Student: The target is a DUF1266 domain-containing protein from Bacillota: MSREELTKIIMDLFKTNKSVEAKLNLIFGGEDYGTTLLEKYKKRMYKIFNPSDIVRTGFSLEEAQRALSEFADICDSGRWYGDLALYFAECATDFTMCYGDINEKFYDVLGDAYHDAIVIAGKDEELYQLWKDRLEYILHEFSGFGWGMGDYITEEYYSLPWIEEE

The starting nanobody, numbered sequentially along its chain, is: QVQLVESGGGLVQAGGSLRLSCAASGITLRNNVVGWYRQAPGKERELVAGILVSVAKTYYADSVKGRFTISRDNAKNTVYLQMNSLKPEDTAVYYCAARDVASTEFAYWGQGTQVTVSS

The two are predicted to dock like this:
Amino acid sequence: MSREELTKIIMDLFKTNKSVEAKLNLIFGGEDYGTTLLEKYKKRMYKIFNPSDIVRTGFSLEEAQRALSEFADICDSGRWYGDLALYFAECATDFTMCYGDINEKFYDVLGDAYHDAIVIAGKDEELYQLWKDRLEYILHEFSGFGWGMGDYITEEYYSLPWIEEE
Amino acid sequence: QVQLVESGGGLVQAGGSLRLSCAASGITLRNNVVGWYRQAPGKERELVAGILVSVAKTYYADSVKGRFTISRDNAKNTVYLQMNSLKPEDTAVYYCAARDVASTEFAYWGQGTQVTVSS
Repeated sequence: MSREELTKIIMDLFKTNKSVEAKLNLIFGGEDYGTTLLEKYKKRMYKIFNPSDIVRTGFSLEEAQRALSEFADICDSGRWYGDLALYFAECATDFTMCYGDINEKFYDVLGDAYHDAIVIAGKDEELYQLWKDRLEYILHEFSGFGWGMGDYITEEYYSLPWIEEE
Repeated sequence: QVQLVESGGGLVQAGGSLRLSCAASGITLRNNVVGWYRQAPGKERELVAGILVSVAKTYYADSVKGRFTISRDNAKNTVYLQMNSLKPEDTAVYYCAARDVASTEFAYWGQGTQVTVSS
């Protein structure tokens, strides 16, 4: 396969696939593009968790999960995905504080997103320090919370290598 | 097993009032959105009123605002629809439905109760 044939295929994929376009732009656009894309997905996540009329329209956990998985497909960087996963968990925490207990699946999904952020923060102390207040917010809000979440979030947070017991 | 049972329907003169009840068993409505839907002959089912039971946040369709009031009694696990100033256009089968707040679709439906408003 020639260089010209490869270039044509890549250009065709770029023009016809939003995911390929975003991946290539992230590779060549660096941190500025990543920050912009992350903020776009955070705005989308916020709107999903904060519908204008939850009584009439409801909330779709599936749409929130789809936003997170789409971003995961684009990003090879643990930092970008981890930040959005943590934001997902924050939005779900705020949702709980606003509307009360939801259901088991909701908290399983919240816990999975928190876990993903914890794993990424566990590999990079600088990311942990950057996310510390956000991770601790969720920890504090779920202290004593049911559905097994209080114990789960506590266990996850204190699994971090950067946390020293006194 | 989840059941929603509507009651309070019937025949009423225009300008009159009716109070519908939706009693639930097998679920606790406190963690749910309860909606009242209606369906007139030959028309699509429409959401008339809804309540997020935990915080009593409500929704009303424009056609019933100011005339209908949705409310709850958590002790009885029941939601009510007070229908005042009834019009012949309000004639329909009224259904109670429930969903959790983290869903867009109602999972549980009652059998319906007929409301007929004569002129």

Tutor: All structures and binding effects here are predicted, not measured.

Student: What does V33I/G50I/Y59R do? Binder Val33 and Tyr59 contact target Val55, Gly50 grazes it, and Tyr59 also meets target Arg56.

Tutor: It is predicted to impair binding severely, leaving no reliable pose. Isoleucine may crowd position 50, and the new arginine may repel target Arg56.

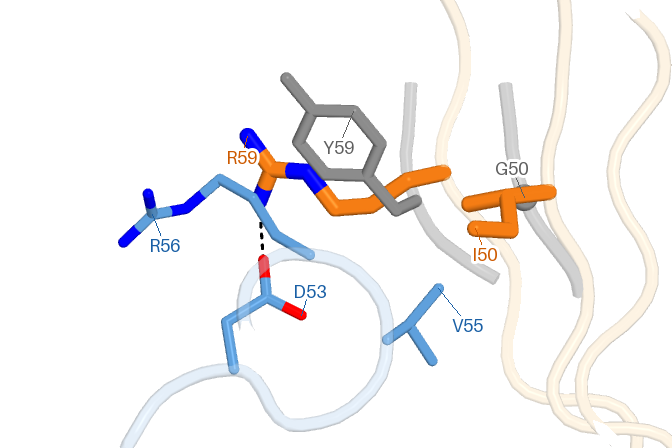
Y59R and G50I near target Asp53, Val55 and Arg56, with old side chains gray, new ones orange and target residues blue. Each close-up shows one of several predicted models, with close polar atoms joined by dashes; the text goes by what most predictions agree on, which may be fewer bonds.

Student: And N31G/L52I/S103G? Binder Asn31 brushes target Asp101, Leu52 touches target Tyr99, and Ser103 shares a backbone hydrogen bond with target Phe59.

Tutor: The modelled interaction gets weaker. Glycine keeps that bond, and binder Ile52 adds target Ile54 and Val55. However, binder Lys57 loses both and Val101 loses Ile54, so packing may merely be displaced.

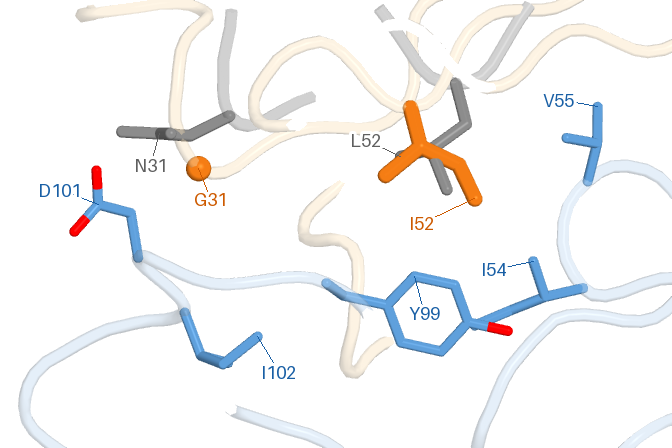
L52I and N31G with target Ile54, Val55, Tyr99 and Asp101.

Student: What about G50Y/Y59N/S103T? The first two sit by target Val55, and Ser103 bonds to target Phe59.

Tutor: This candidate is expected to be a much weaker binder, with no dependable placement. A ring may not fit where glycine was, though no mutation is isolated.

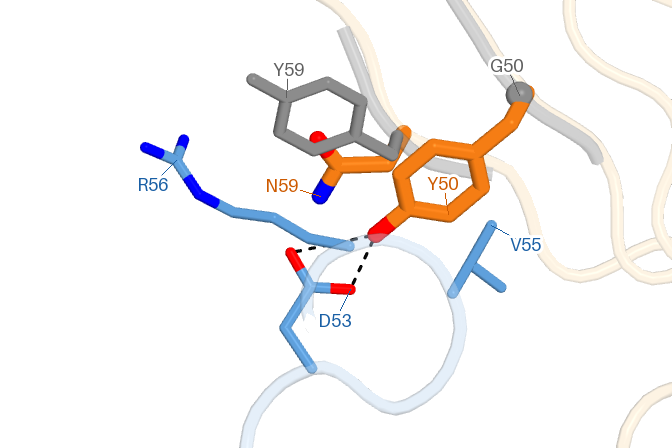
G50Y and Y59N beside target Asp53, Val55 and Arg56.

Student: V33L/V101I/S103L alters the contacts with target Val55 and Phe59, plus binder Val101, which nestles against target Ile54, Phe95 and Ile102.

Tutor: That is computed to be unfavorable. Positions 33 and 101 keep their partners, but Leu103 loses the backbone bond, and binder Arg99 stops bonding to the backbone of target Ile54 and Val55. The extra bulk may shift CDR3.

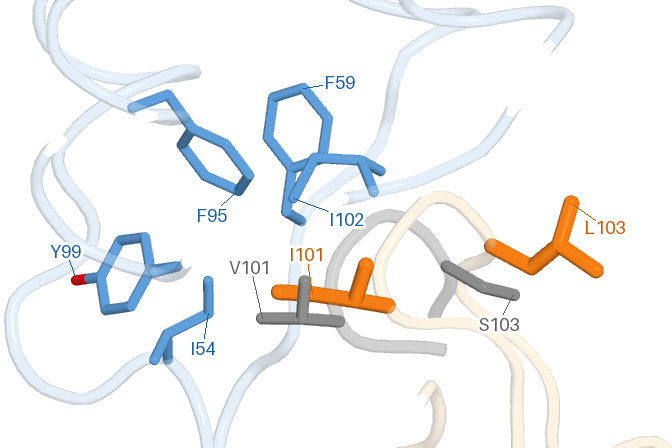
V101I and S103L with target Ile54, Phe59, Phe95 and Ile102.

Student: What about V101F alone, at that valine touching target Ile54, Phe95 and Ile102?

Tutor: It is predicted to impair binding. The ring adds target Tyr99, but binder Ala102 and Ser103 both let go of target Phe59. It probably levers its neighbors away.

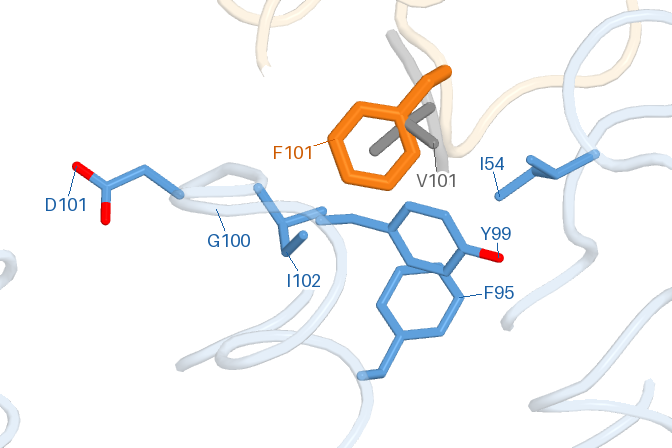
V101F among target Ile54, Phe95, Tyr99 and Ile102.

Student: In Y59L/A102Y/S103D, the old Tyr59 lies against target Val55 and Arg56, while Ala102 and Ser103 engage target Phe59.

Tutor: The modelled interaction gets far weaker. Leu59 keeps its partners, and Tyr102 adds target Ile102 and a hydrogen bond to target Asn103. The backbone bond to Phe59 moves from binder position 103 to Val101, suggesting that the loop slips.

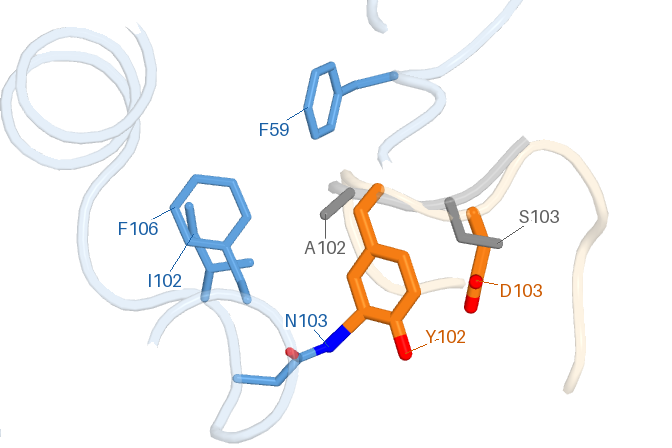
A102Y and S103D near target Phe59, Ile102 and Asn103.

Student: How about G50Y/S54Y/D100S? Binder Gly50 skims target Val55, Ser54 hydrogen-bonds to target Tyr99's backbone, and Asp100 to target Asn103.

Tutor: It is computed to be highly unfavorable, and no trustworthy pose emerges. Two hydrogen-bonding residues are replaced and position 50 is enlarged again; any of these could matter.

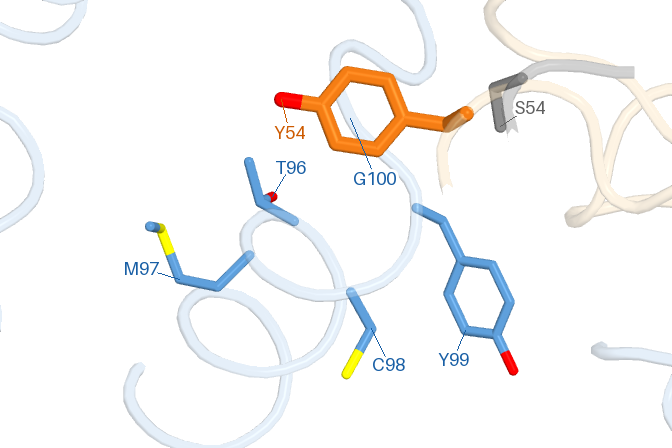
S54Y beside target Cys98, Tyr99 and Gly100.

Student: And Y59V/A102M/T104Y? Binder Tyr59 covers target Val55 and Arg56, Ala102 meets target Phe59, and Thr104 lightly brushes target Thr57 through Ser60.

Tutor: A weaker binder is expected. Met102 adds target Leu61, Ile102 and Phe106, and Tyr104 hydrogen-bonds to target Glu63. Val59 loses target Arg56, which may offset those gains, but the contacts don't settle it.

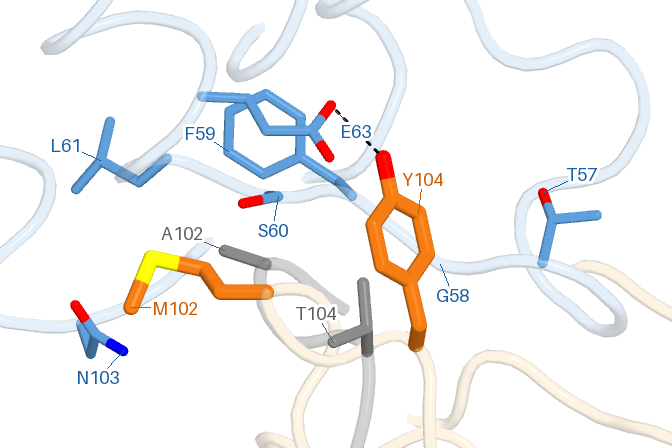
A102M and T104Y with target Thr57 through Leu61 and Glu63.

Student: N31H/G50D/R99D changes light contacts with target Asp101 and Val55, and binder Arg99, which bonds to the backbone of target Ile54 and Val55.

Tutor: Binding is predicted to be badly impaired, with no credible pose. Aspartate cannot donate hydrogen bonds to backbone carbonyls as arginine can, and Asp50 may bury a charge.

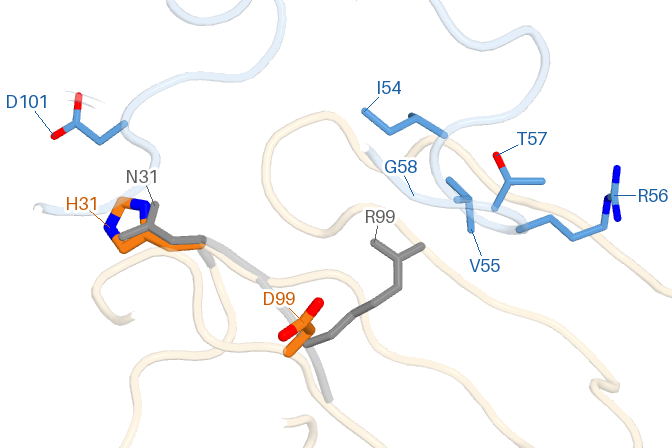
R99D and N31H, overlaid on the incumbent's pose, near target Ile54, Val55 and Asp101.

Student: What of N31L/K57G/S103R? Binder Asn31 grazes target Asp101, Lys57 rests against target Ile54 and Val55, and Ser103 pairs with target Phe59.

Tutor: The modelled interaction weakens. Leu31 has no stable partner, Gly57 hardly reaches the target, and the Phe59 bond again moves to binder Val101. Binder Ser54 also loses its bond. Reduced packing and a shifted loop are plausible causes.

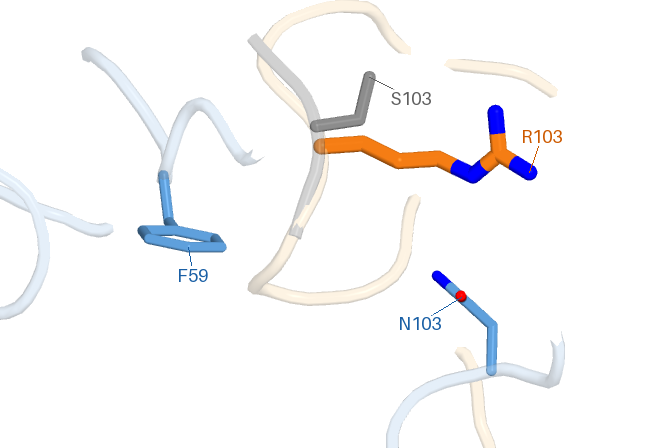
S103R near target Phe59 and Asn103.

Student: And I51V/R99E/S103K? Binder Ile51 just reaches target Val55, while Arg99 and Ser103 bond to the target's backbone.

Tutor: This is expected to be a far weaker binder, and its position is uncertain. Both acidic replacements of Arg99 fit the idea that a donor is needed, though neither comes alone.

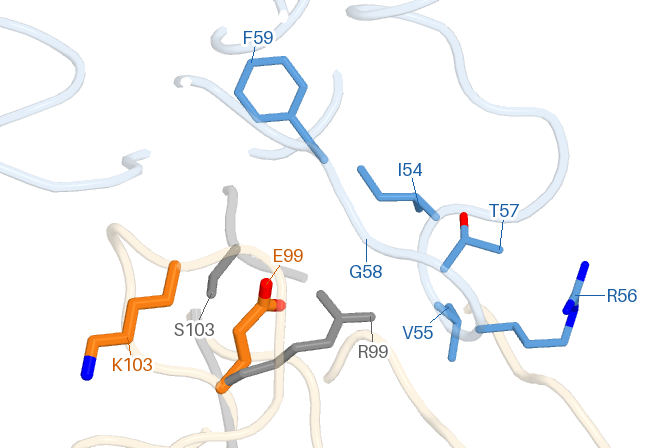
R99E and S103K, superimposed on the incumbent's pose, along target Ile54 through Phe59.

Student: What does A102I do? The alanine touches only target Phe59.

Tutor: It is predicted to improve binding, and replaces the starting design as the incumbent. Isoleucine contacts target Phe59, Leu61, Lys105 and Phe106, and gains a backbone hydrogen bond with Leu61. It probably fills a largely hydrophobic hollow that alanine leaves open. Elsewhere, binder Val55 gains target Tyr99, while binder Val101 loses target Phe95.

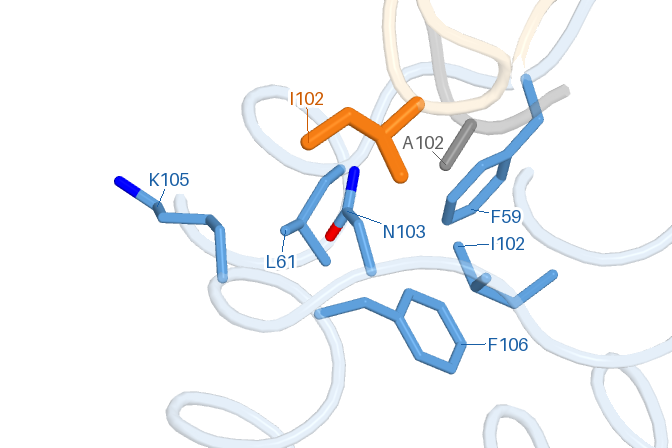
A102I among target Phe59, Leu61, Lys105 and Phe106.

Student: On that background, what about Y59N? The tyrosine now contacts target Asp53, Val55 and Arg56.

Tutor: The modelled interaction is essentially unchanged, so Tyr59 stays. Asparagine keeps all three partners and hydrogen-bonds to Asp53 and Arg56, perhaps compensating for the missing ring. This points toward the other mutations in G50Y/Y59N/S103T, although the background differs.

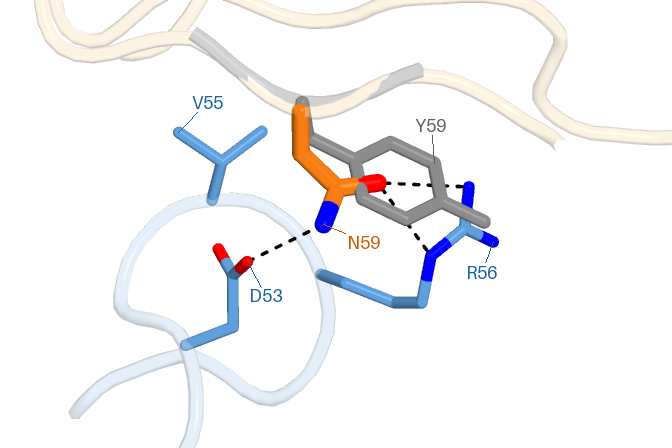
Y59N with target Asp53, Val55 and Arg56.

Student: And L52M/V55G/Y59N? Binder Leu52 and Val55 both lean on target Tyr99, and Tyr59 has those same three partners.

Tutor: It is computed to be very unfavorable, with no convincing pose. Since Y59N alone is neutral, disturbed packing around target Tyr99 is the likelier cause.

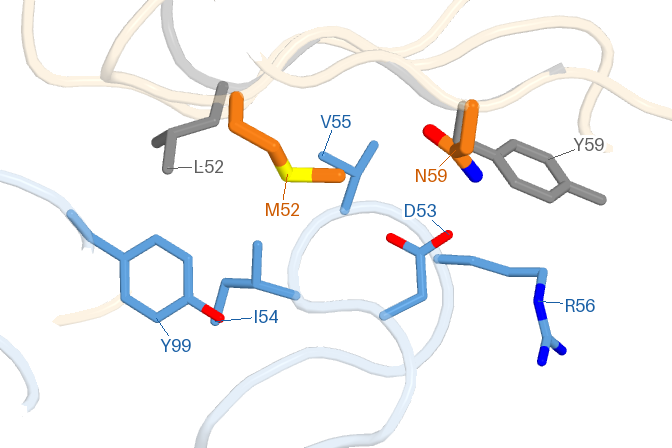
L52M and Y59N, laid onto the incumbent's pose, near target Asp53 through Arg56 and Tyr99.

Student: How does S54T/V55I/F106Y fare? Binder Ser54 bonds to target Tyr99's backbone, Val55 touches that same residue, and Phe106 has no consistent partner.

Tutor: A stronger binder is expected, and all three mutations join the incumbent. Ile55 keeps the Tyr99 contact, Thr54 gives up the hydrogen bond, and Tyr106 grazes target Val55. Isoleucine may cover the ring better, but the contacts don't clearly explain the gain.

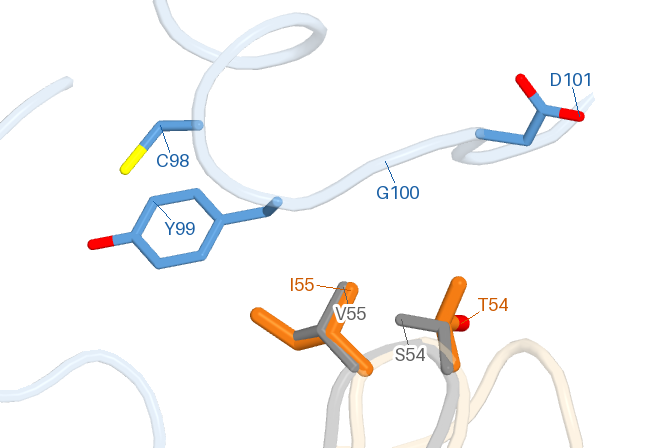
V55I and S54T beside target Tyr99 and Asp101.

Student: What about V33L/K57D/Y59E? Binder Val33 touches target Val55, Lys57 meets target Ile54, and Tyr59 lies against target Val55 and Arg56.

Tutor: The modelled interaction becomes much weaker, and no pose is well supported. Two new acids near target Asp53 and a hydrophobic patch could bring both repulsion and a cost for shedding water.

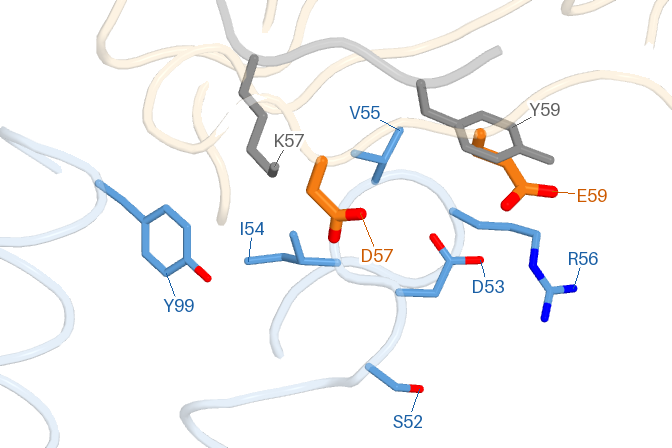
Y59E and K57D near target Asp53 through Arg56.

Student: And L52V/V101I/I102A? Binder Leu52 contacts target Tyr99, Val101 meets target Ile54 and Ile102, and the binder's own Ile102 fills the hollow by target Leu61.

Tutor: It is predicted to impair binding greatly. Val52 keeps Tyr99, and Ile101 trades target Ile102 for Phe95 and Tyr99. Ala102 retains only target Phe59 and loses the Leu61 bond. Undoing A102I probably accounts for part of the drop.

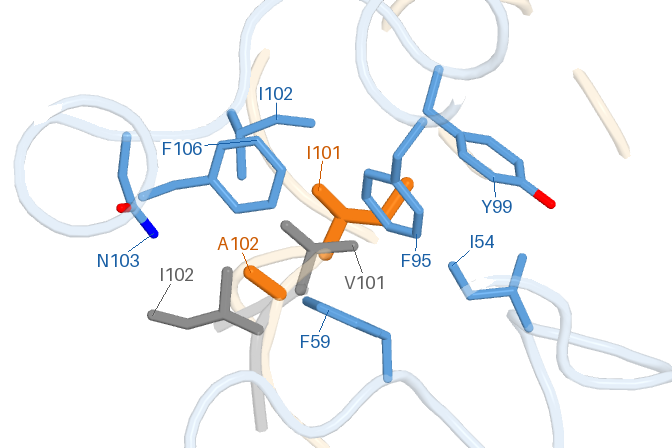
I102A and V101I with target Ile54, Phe59, Phe95, Tyr99 and Phe106.

Student: What does A56G/K57Y/S103V do? Binder Ala56 has no lasting contact, Lys57 touches target Ile54, and Ser103 bonds to target Phe59.

Tutor: It is computed to be favorable and becomes the incumbent. Tyr57 lies against target Asp53, Ile54 and Val55 and hydrogen-bonds to Asp53. Val103 preserves the backbone bond, and Gly56 makes no steady contact. A ring with a hydroxyl plausibly suits this mixed surface, though its contribution isn't isolated.

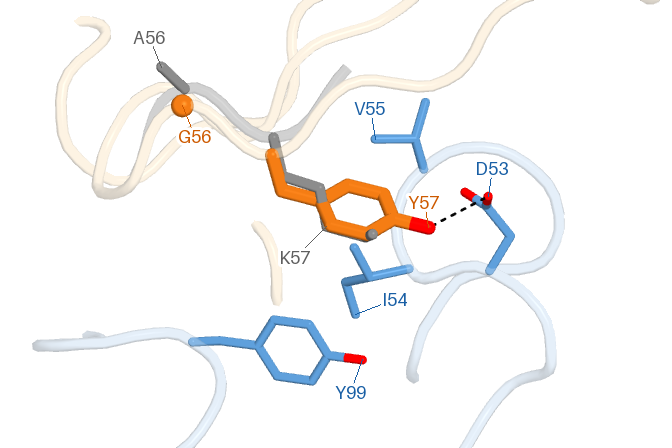
K57Y and A56G near target Asp53, Ile54 and Val55.

Student: Which design is best overall?

Tutor: The one carrying S54T/V55I/A56G/K57Y/A102I/S103V/F106Y, expected to be a far stronger binder than the start, with a confidently modelled interface: QVQLVESGGGLVQAGGSLRLSCAASGITLRNNVVGWYRQAPGKERELVAGILVTIGYTYYADSVKGRFTISRDNAKNTVYLQMNSLKPEDTAVYYCAARDVIVTEYAYWGQGTQVTVSS

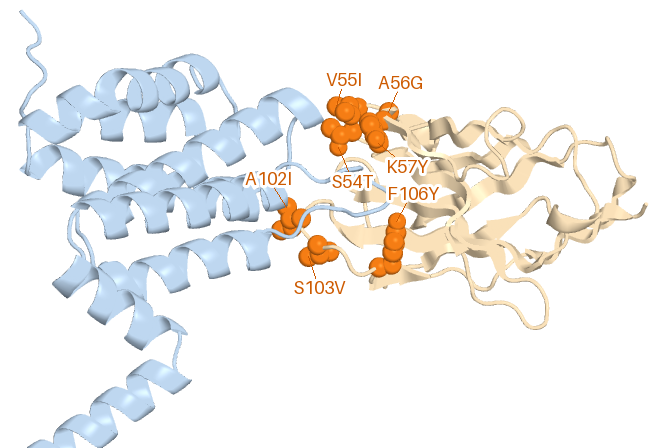
The final complex, with the target pale blue, the binder pale orange and side chains that differ from the start as orange spheres.

Student: So what does this target want?

Tutor: In CDR3, the predictions favor isoleucine at binder position 102, against target Phe59, Leu61 and Phe106, the only gain traced to a single mutation. Beside it, they favor a compact valine at 101 and a residue at 103, such as valine or serine, that preserves the backbone bond to target Phe59. Binder Arg99 and Asp100 supply further hydrogen bonds.

Around target Asp53 through Arg56, they favor binder Val33 and Leu47 for packing, tyrosine at 57, and tyrosine or asparagine at 59. Target Tyr99 appears to suit aliphatic side chains at binder positions 52 and 55.

They disfavor phenylalanine at binder position 101. With less certainty, because those mutations come in groups, they also disfavor enlarging Gly50, glycine at 55, acids at 57, 59 or 99, and leucine or charged residues at 103. Extra contacts seem to help little when they cost the backbone bonds holding CDR3 in place.